A surface that mixes lysine, arginine and glutamate with small nonpolar patches poses an awkward chemical problem, because a binder must cover the patches without stranding the charges beside them. Such a site, built from helices and their neighboring loops, lay on a Rap1a immunity protein domain-containing protein from an unclassified Mesorhizobium. The binder was an antibody Fv, numbered here sequentially along each chain. All structures were computed, and each change was judged by how a predictive model rated the interface, with nothing measured.

Target sequence: MKYIIAVAVVLVSSQASKAAEGTQLLGACRELVGGLHSNNQTKDGINVPNTFTSGLCMGSMEMLQALSQLRFQGESRPALALCVPTEVRTTQYARIVVKYLDAHPEELHQDGSYLAYMALNSAFPCKEAQSAK

Starting design: VH: DVQLQESGPSLVKPSQTLSLTCSVTGDSVSRKLWSWIRKFPGNRLEYMGFVNIRGRAYYNPSLKSRISITRDTSKNQYYLDLNSVTTEDTATYYCANWNLAYWGQGTLVTVSA VL: DIVLTQSPATLSVTPGNSVSLSCRASQSIDESLHWYQQKSHESPRLLIKYAQFLESGIPSRFSGSGSGTDFTLSINSVETEDFGMYFCQQDYKLIDTFGGGTKLEIK

Predicted structure:
């Protein structure tokens, strides 16, 4: 289970890394959150602009949300040390990522999924993971 | 356990530069983002700025021409310099981490002739 | 600038009663609103992040709600150690701002 997840994440990152570097992720997530400025959210609470770029951000945030729920069998702690509460909306994920990337222009050449992970850990640190060290 | 502690002068004269140090223990200044906040008499809080993991600083626009935030990773410290102070800069100054979960004790700086 | 307006400025309460404190934002900030307590001669203490998520070590009598522009901090059955200042803070944009505070005092 553990290495299968790691291999899948690495393969997905490799194929998407050239299209989802930090600069591209920032642009995509700015477009997504900028579409929320219209104040016309759907009845499902999500107002997503109908563009490929906004879809890239939303899909990336949904993937991170799903990964935050992964547990090794018999364990309650997150398998990937991503401690975002389940009630946090993916649009809030995008807002957190945009703010973090705006604070790190020197790092935008790095992988977008790595930067998004760092952004979410900055906002919702895993206290238990810090204790384990 | 992250701990922050402010140090510096408690009295500064108008037109001088206010300089404060934040000493960090239990975490690395080079790997996290670090903030300065001040609290004026009358309980108004003002976010002053932060320094990122590469040492680049971001400032409140109301202070941008007077403020400098820097760090020394070998000492695990970061700094606030506020130039050309007036009596309106009298406040308690706090250092904190970027998400404002860990705060220093605060240091009162009085600007008086 | 995102302005946070807290009300009331002062709230007097007898221990054991419940209270609600209001924070209103000048524009939608989604859930990017956080609550702090500051007692006399102490540093601010984070209570609730992202509108509703209780910080580790904070008593469950504290709760938060709201989204967009209107946010509420609730204290169920106020205890004597709860008196002090309460601030809201937003991190929706790079430079954070704080509300003007609500003083919670004994009646």
């Amino acid at each position: 289970m553990k290495y299968i997840i790691a291999v899948a994440v690495v393969l997905v990152s490799s194929q998407a890394s050239k299209a989802a570097e930090g600069t591209q992720l920032l642009g995509a997530c700015r477009e997504l959150v900028g579409g929320l400025h219209s104040n016309n959210q759907t009845k499902d609470g999500i107002n997503v602009p109908n563009t490929f770029t906004s879809g890239l951000c939303m899909g990336s945030m949904e993937m991170l949300q799903a990964l935050s729920q992964l547990r090794f069998q018999g364990e309650s702690r997150p398998a990937l040390a991503l401690c975002v509460p389940t009630e946090v909306r993916t649009t809030q994920y995008a807002r957190i990522v945009v703010k973090y990337l705006d604070a790190h222009p020197e790092e935008l050449h790095q992988d977008g999924s790595y930067l998004a992970y760092m952004a979410l850990n900055s906002a919702f640190p895993c206290k238990e993971a810090q204790s384990a060290k | 356990d992250v701990q922050l502690q402010e140090s510096g002068p408690s009295l500064v004269k108008p037109s001088q530069t206010l300089s404060l140090t934040c000493s960090v223990t239990g975490d690395s200044v080079s790997r996290k983002l670090w903030s300065w906040i001040r609290k004026f008499p009358g309980n108004r809080l003002e976010y002053m700025g932060f320094v990122n993991i590469r040492g680049r600083a971001y400032y409140n626009p109301s202070l941008k021409s007077r403020i400098s935030i820097t760090r020394d990773t070998s000492k695990n410290q970061y700094y606030l310099d506020l130039n050309s102070v007036t009596t309106e800069d009298t406040a308690t100054y706090y250092c904190a981490n970027w998400n404002l979960a860990y705060w220093g004790q605060g240091t009162l700086v009085t600007v008086s002739a | 600038d995102i302005v946070l307006t807290q009300s009331p400025a002062t709230l007097s309460v007898t221990p054991g009663n419940s209270v609600s404190l209001s924070c209103r934002a000048s524009q939608s900030i989604d859930e990017s609103l956080h609550w702090y307590q500051q007692k006399s001669h102490e540093s601010p203490r984070l209570l609730i992040k992202y509108a509703q998520f209780l910080e580790s070590g904070i008593p469950s009598r504290f709760s938060g709600s709201g989204s967009g522009t209107d946010f509420t901090l609730s204290i169920n059955s106020v205890e004597t150690e709860d008196f002090g200042m309460y601030f809201c803070q937003q991190d929706y944009k790079l430079i954070d701002t704080f509300g003007g505070g609500t003083k919670l005092e004994i009646k």

The starting design served as the baseline, and each variant was made from and compared with the baseline of the time.

Binding after heavy-chain Y102F with light-chain D91S and D96S was predicted to be far weaker. Both aspartates, in CDR-L3, had engaged target K99, D91 through packing and a backbone hydrogen bond and D96 through a salt bridge, while heavy-chain Y102 had made no steady contact. The variant could not be placed reliably. Removing negative charge around the lysine was a plausible cause, though no change was isolated.

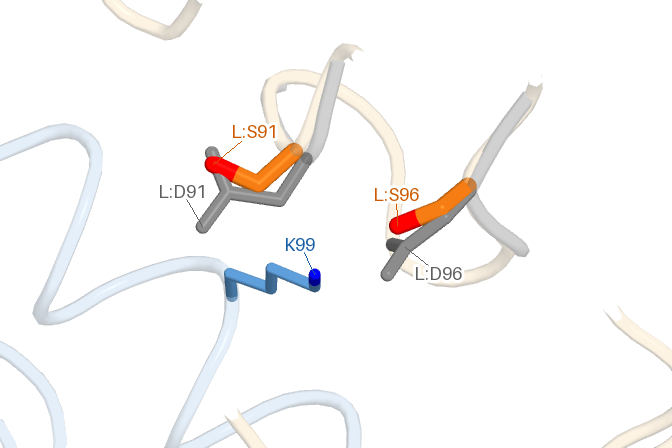
Light-chain D91S and D96S near target K99, overlaid on the earlier pose, with old side chains gray, new ones orange and target residues blue. In every panel, a dashed line is a polar contact in that particular model; some don't hold up in repeat predictions, and the text doesn't count them.

With heavy-chain I53K in place, the binder appeared in the model to outbind the baseline. The CDR-H2 isoleucine had packed against target H104. Lysine kept that contact and added a hydrogen bond to target Y100, probably because its long chain offered both a nonpolar stem and a polar tip. Light-chain E55 lost its salt bridge to target K127, and light-chain L94 its packing on target K99, but the variant became the baseline.

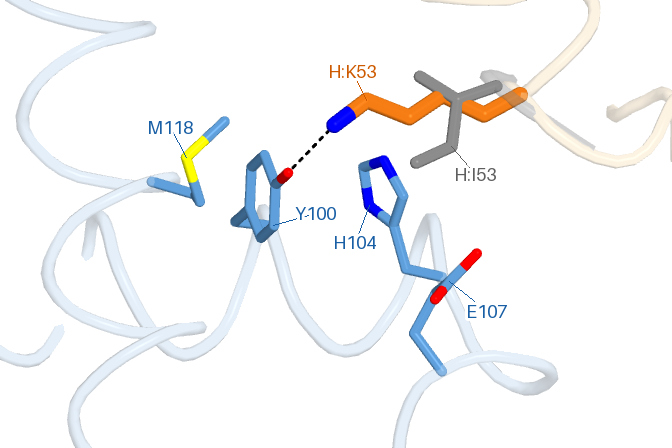
Heavy-chain I53K with target Y100, H104, E107 and M118.

With heavy-chain L33P applied, predicted binding to the target was greatly reduced. The CDR-H1 leucine had rested against target H104, and no dependable pose emerged with proline. Its shorter reach and constrained backbone may both have disturbed that fit.

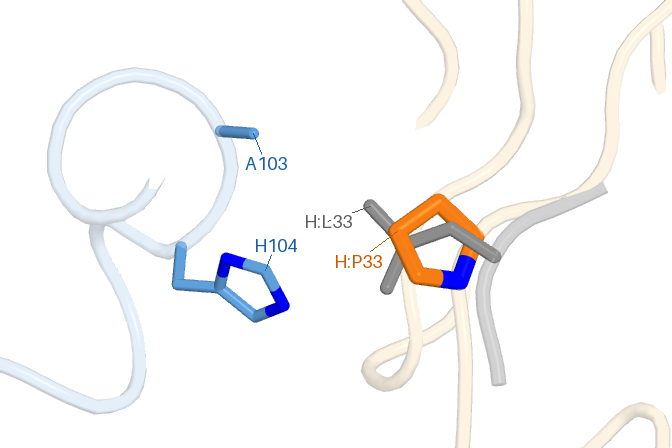
Heavy-chain L33P near target A103 and H104, overlaid on the earlier pose.

Carrying heavy-chain F50V and Y58Q with light-chain Y92Q, the binder formed a modelled interaction far weaker than the baseline's. In CDR-H2, F50 had covered target A103 and Y58 target P105, while light-chain Y92 in CDR-L3 had hydrogen-bonded to target H37 and R95. The resulting pose was uncertain. Losing aromatic cover over alanine and proline may have hurt, but the effects could not be separated.

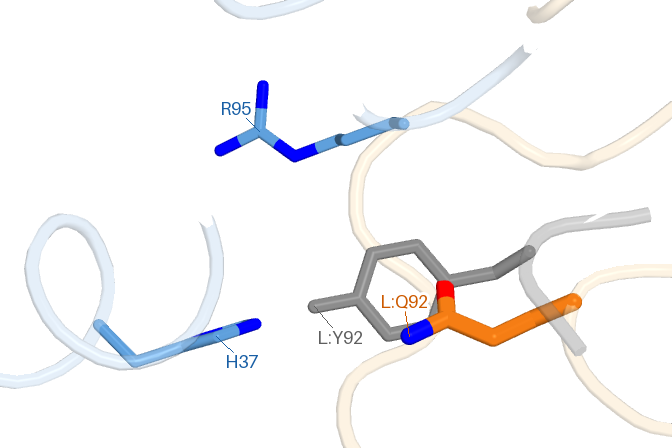
Light-chain Y92Q with target H37 and R95.

Binding after light-chain Y50H, S56F and Y92D was computed to be much weaker. Y50 in CDR-L2 had lain across target Q92, I96, A123 and F124, S56 had only grazed target K127, and Y92 had engaged target H37 and R95. The model found no convincing arrangement. Histidine, smaller and more polar, perhaps suited the largely nonpolar patch poorly, although any of the changes could have been responsible.

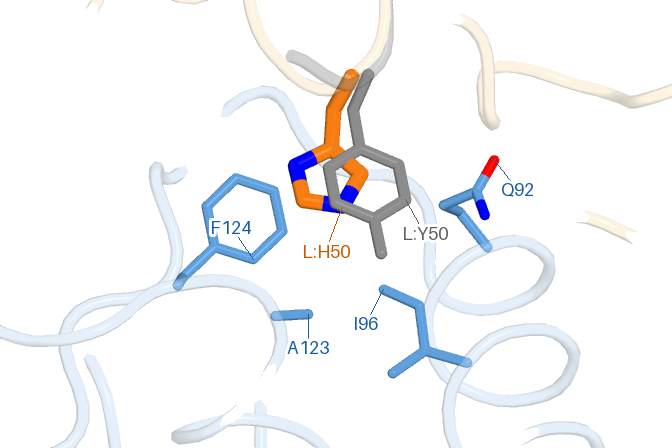
Light-chain Y50H near target Q92, I96, A123 and F124, overlaid on the earlier pose.

With heavy-chain R54Y in place, the binder was predicted to fall far short of the baseline. The CDR-H2 arginine had packed against target E106, and the tyrosine variant had no trustworthy pose. The change removed a positive charge near acidic residues, but that packing contact did little to explain so large a drop.

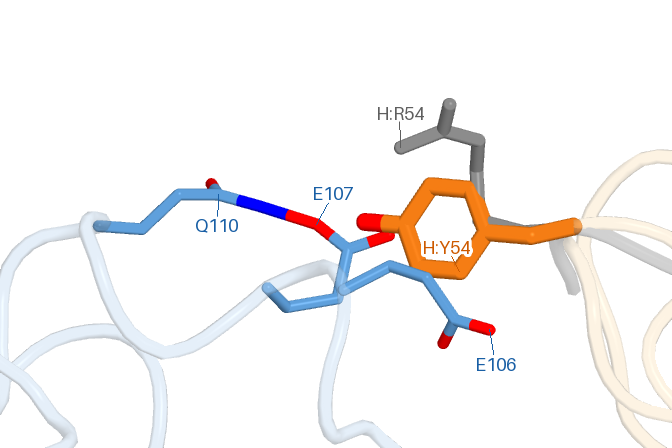
Heavy-chain R54Y near target E106, E107 and Q110, overlaid on the earlier pose.

With heavy-chain F50L and Y58W and light-chain E31M applied, expected binding was sharply reduced. The heavy-chain rings had covered target A103 and P105, and light-chain E31 in CDR-L1 had made a backbone hydrogen bond to target Q92. The placement became unreliable. Both heavy-chain replacements were hydrophobic, so shape may have mattered, unless the lost glutamate was to blame.

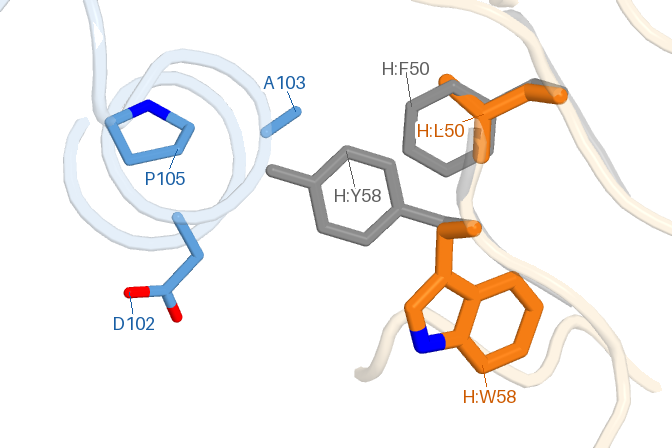
Heavy-chain Y58W and F50L near target D102, A103 and P105, overlaid on the earlier pose.

Carrying light-chain Y92D alone, the binder formed a predicted interaction much weaker than that of the baseline. Tyrosine had hydrogen-bonded to target H37 and R95 and packed on the arginine. Aspartate might have seemed a natural partner for R95, yet the binder adopted a different pose in which D92 formed a salt bridge with target R77. The added charge apparently suited the original arrangement poorly.

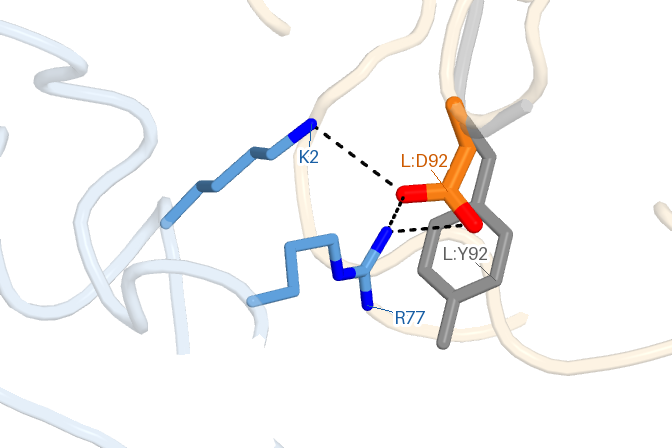
Light-chain Y92D with target K2 and R77, the old binder overlaid on the new pose.

Binding after heavy-chain R54E with light-chain E31Q and Y50T was modelled as far weaker, and no clear pose remained. Heavy-chain R54 had touched target E106, light-chain E31 had bonded to target Q92, and light-chain Y50 had covered the patch around target I96. Repulsion between glutamates and the loss of a broad ring were both reasonable but unseparated explanations.

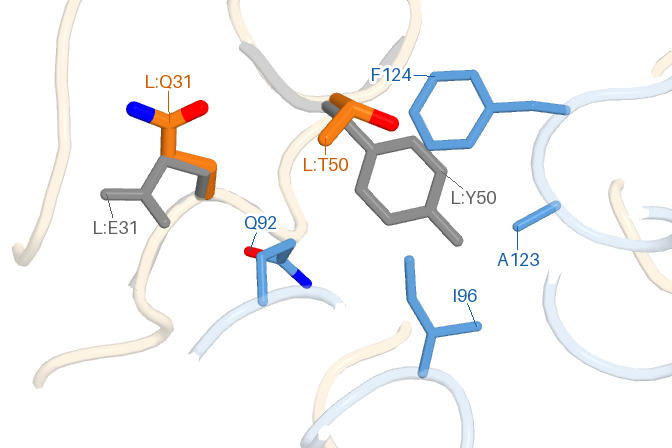
Light-chain Y50T and E31Q near target Q92, I96, A123 and F124, overlaid on the earlier pose.

With heavy-chain L33R in place, the modelled binder appeared to underperform the baseline by a wide margin. Leucine's packing on target H104 gave way to an unresolved pose. Since both proline and a long, charged arginine had fared poorly, the position seemed to need leucine's particular size and nonpolar shape.

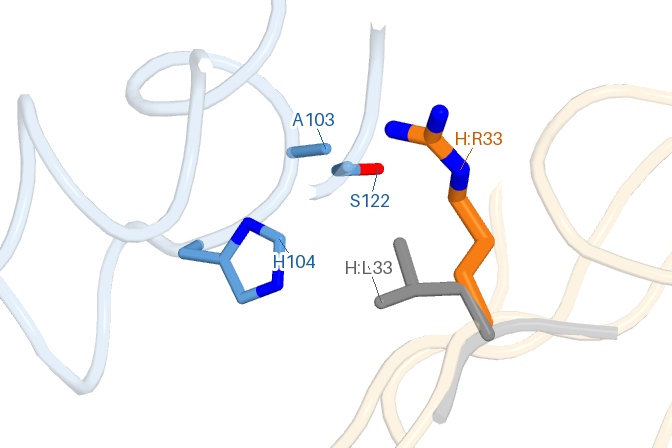
Heavy-chain L33R near target A103, H104 and S122, overlaid on the earlier pose.

With heavy-chain L33V and N52E and light-chain E31S applied, computed binding fell steeply. Heavy-chain N52 in CDR-H2 had hydrogen-bonded to target E106 and the backbone of target A103, and glutamate cannot donate such bonds. Heavy-chain L33 had met target H104, and light-chain E31 target Q92. With the pose in doubt, no single change could be blamed.

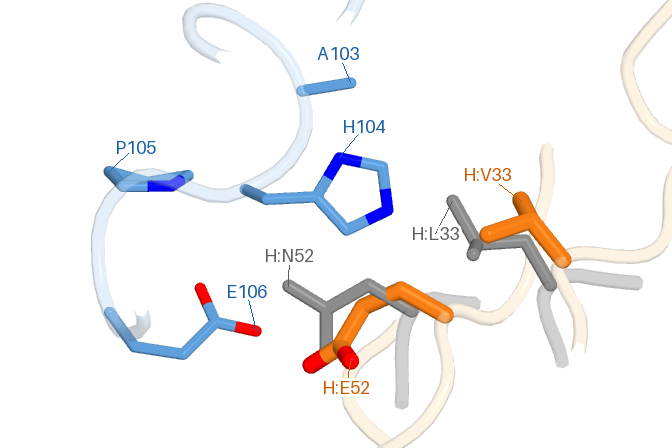
Heavy-chain N52E and L33V with target A103, H104, P105 and E106.

Carrying light-chain D91Y, the binder made a far weaker predicted interaction than the baseline did. Aspartate had sat against target K99, whereas the tyrosine variant could not be positioned with confidence. A bulky neutral ring probably served the lysine less well than a small acid.

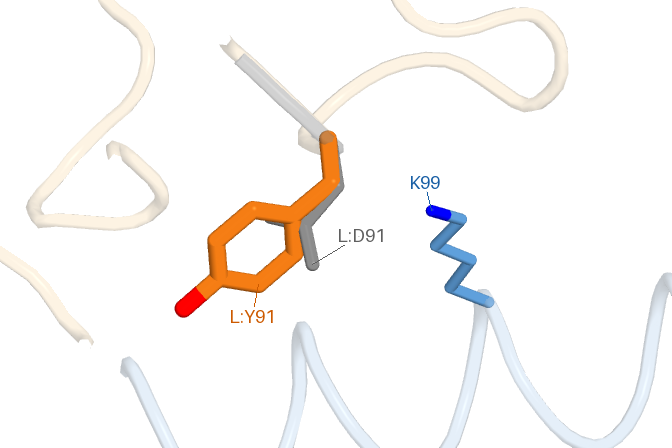
Light-chain D91Y near target K99, overlaid on the earlier pose.

Binding after light-chain Y50I was expected to be much weaker. Tyrosine had spanned target Q92, I96, A123 and F124, and isoleucine yielded no credible pose. This isolated change suggested that hydrophobicity was insufficient and that the patch needed a broad ring.

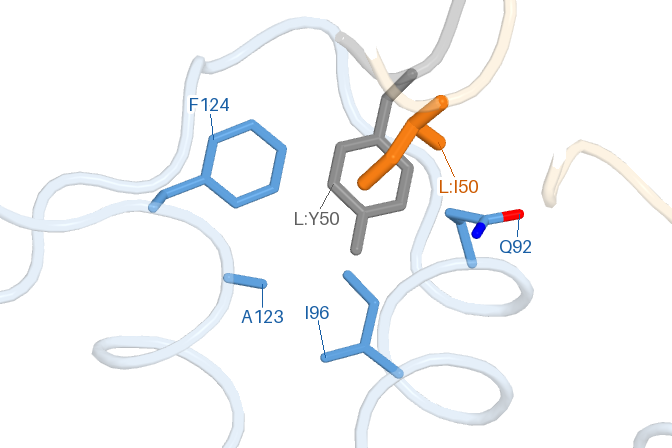
Light-chain Y50I with target Q92, I96, A123 and F124.

With light-chain L94G in place, the binder was predicted to trail the baseline badly. This CDR-L3 leucine had packed on target D102 and A103, and the model could not settle the complex without it. Glycine removed the packing surface and may also have loosened the loop.

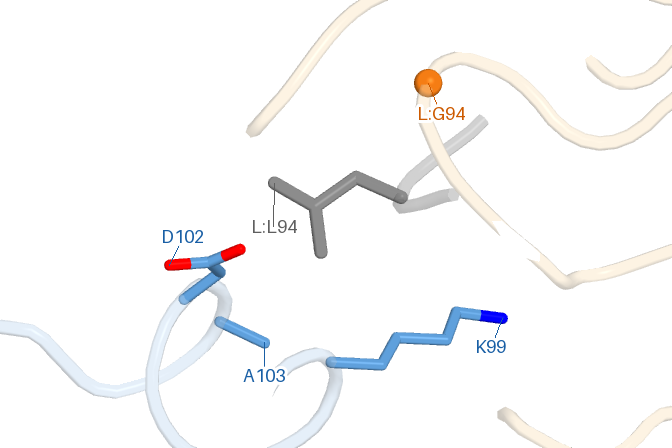
Light-chain L94G near target K99, D102 and A103, overlaid on the earlier pose.

With light-chain Y92N applied, predicted binding to the target was enhanced. Asparagine gave up tyrosine's hydrogen bond to target H37 but kept one to target R95, and light-chain D30 gained packing and a salt bridge with that arginine. The smaller side chain may have made room for D30. Aspartate, similar in size, had fared poorly here, so the neutral amide probably mattered too. This variant became the baseline.

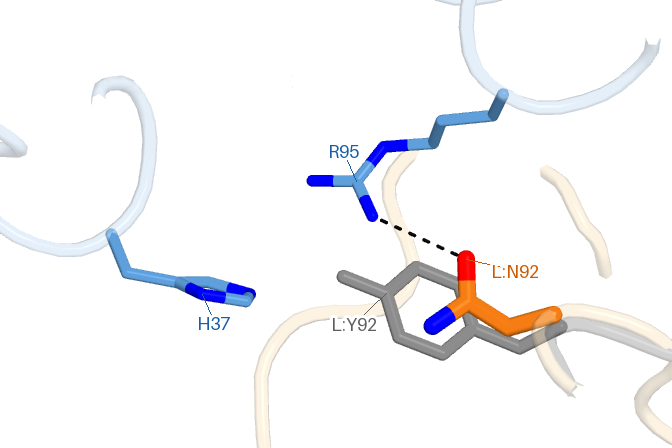
Light-chain Y92N with target H37 and R95.

Carrying heavy-chain R54Y and N99Y with light-chain S28L, the binder formed a modelled interaction stronger than that of the baseline, and all were kept. Heavy-chain Y54 retained arginine's packing on target E106 and added packing and a hydrogen bond to target E107. In CDR-H3, Y99 traded a hydrogen bond to the backbone of target S122 for packing on target S122 and A123. In CDR-L1, where serine had only brushed target H37, L28 packed on target L36 and H37. Broader coverage plausibly helped, but none could be credited individually. R54Y had fared poorly alone on an earlier baseline, so its effect seemed to depend on context.

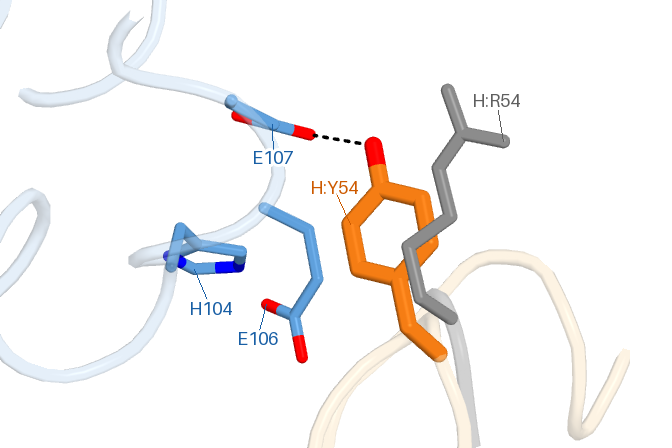
Heavy-chain R54Y with target H104, E106 and E107.

That variant was the best overall, combining heavy-chain I53K, R54Y and N99Y with light-chain S28L and Y92N. Its interface was confidently modelled, and its predicted binding far exceeded that of the start.

Final design: VH: DVQLQESGPSLVKPSQTLSLTCSVTGDSVSRKLWSWIRKFPGNRLEYMGFVNKYGRAYYNPSLKSRISITRDTSKNQYYLDLNSVTTEDTATYYCANWYLAYWGQGTLVTVSA VL: DIVLTQSPATLSVTPGNSVSLSCRASQLIDESLHWYQQKSHESPRLLIKYAQFLESGIPSRFSGSGSGTDFTLSINSVETEDFGMYFCQQDNKLIDTFGGGTKLEIK

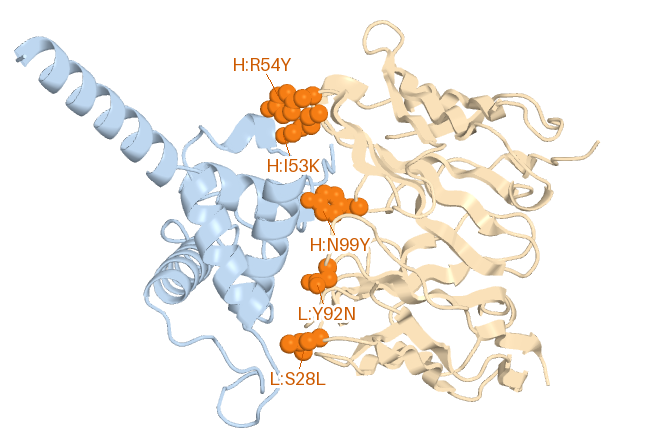
The final complex, with the target pale blue, the binder pale orange and side chains differing from the start as orange spheres.

Overall, the predictions favored meeting the target's basic residues with well-placed acids: light-chain D91 and D96 at target K99, and light-chain D30 at target R95, helped by a neutral amide at light-chain 92. They favored a broad ring at light-chain 50 over target I96, A123 and F124, and leucines at heavy-chain 33 and light-chain 94 against target H104 and A103 respectively. At heavy-chain 53 they preferred lysine, which reached target Y100 and, in the final design, formed a salt bridge with target E107.

Support was less direct for the rings at heavy-chain 50 and 58, the hydrogen-bond donor at heavy-chain 52, and the larger side chains at heavy-chain 99 and light-chain 28, all tested only in combination. The predictions argued against replacing the leucines at heavy-chain 33 and light-chain 94, removing the ring at light-chain 50, neutralizing the acids around target K99, placing aspartate at light-chain 92, or introducing heavy-chain R54Y on its own.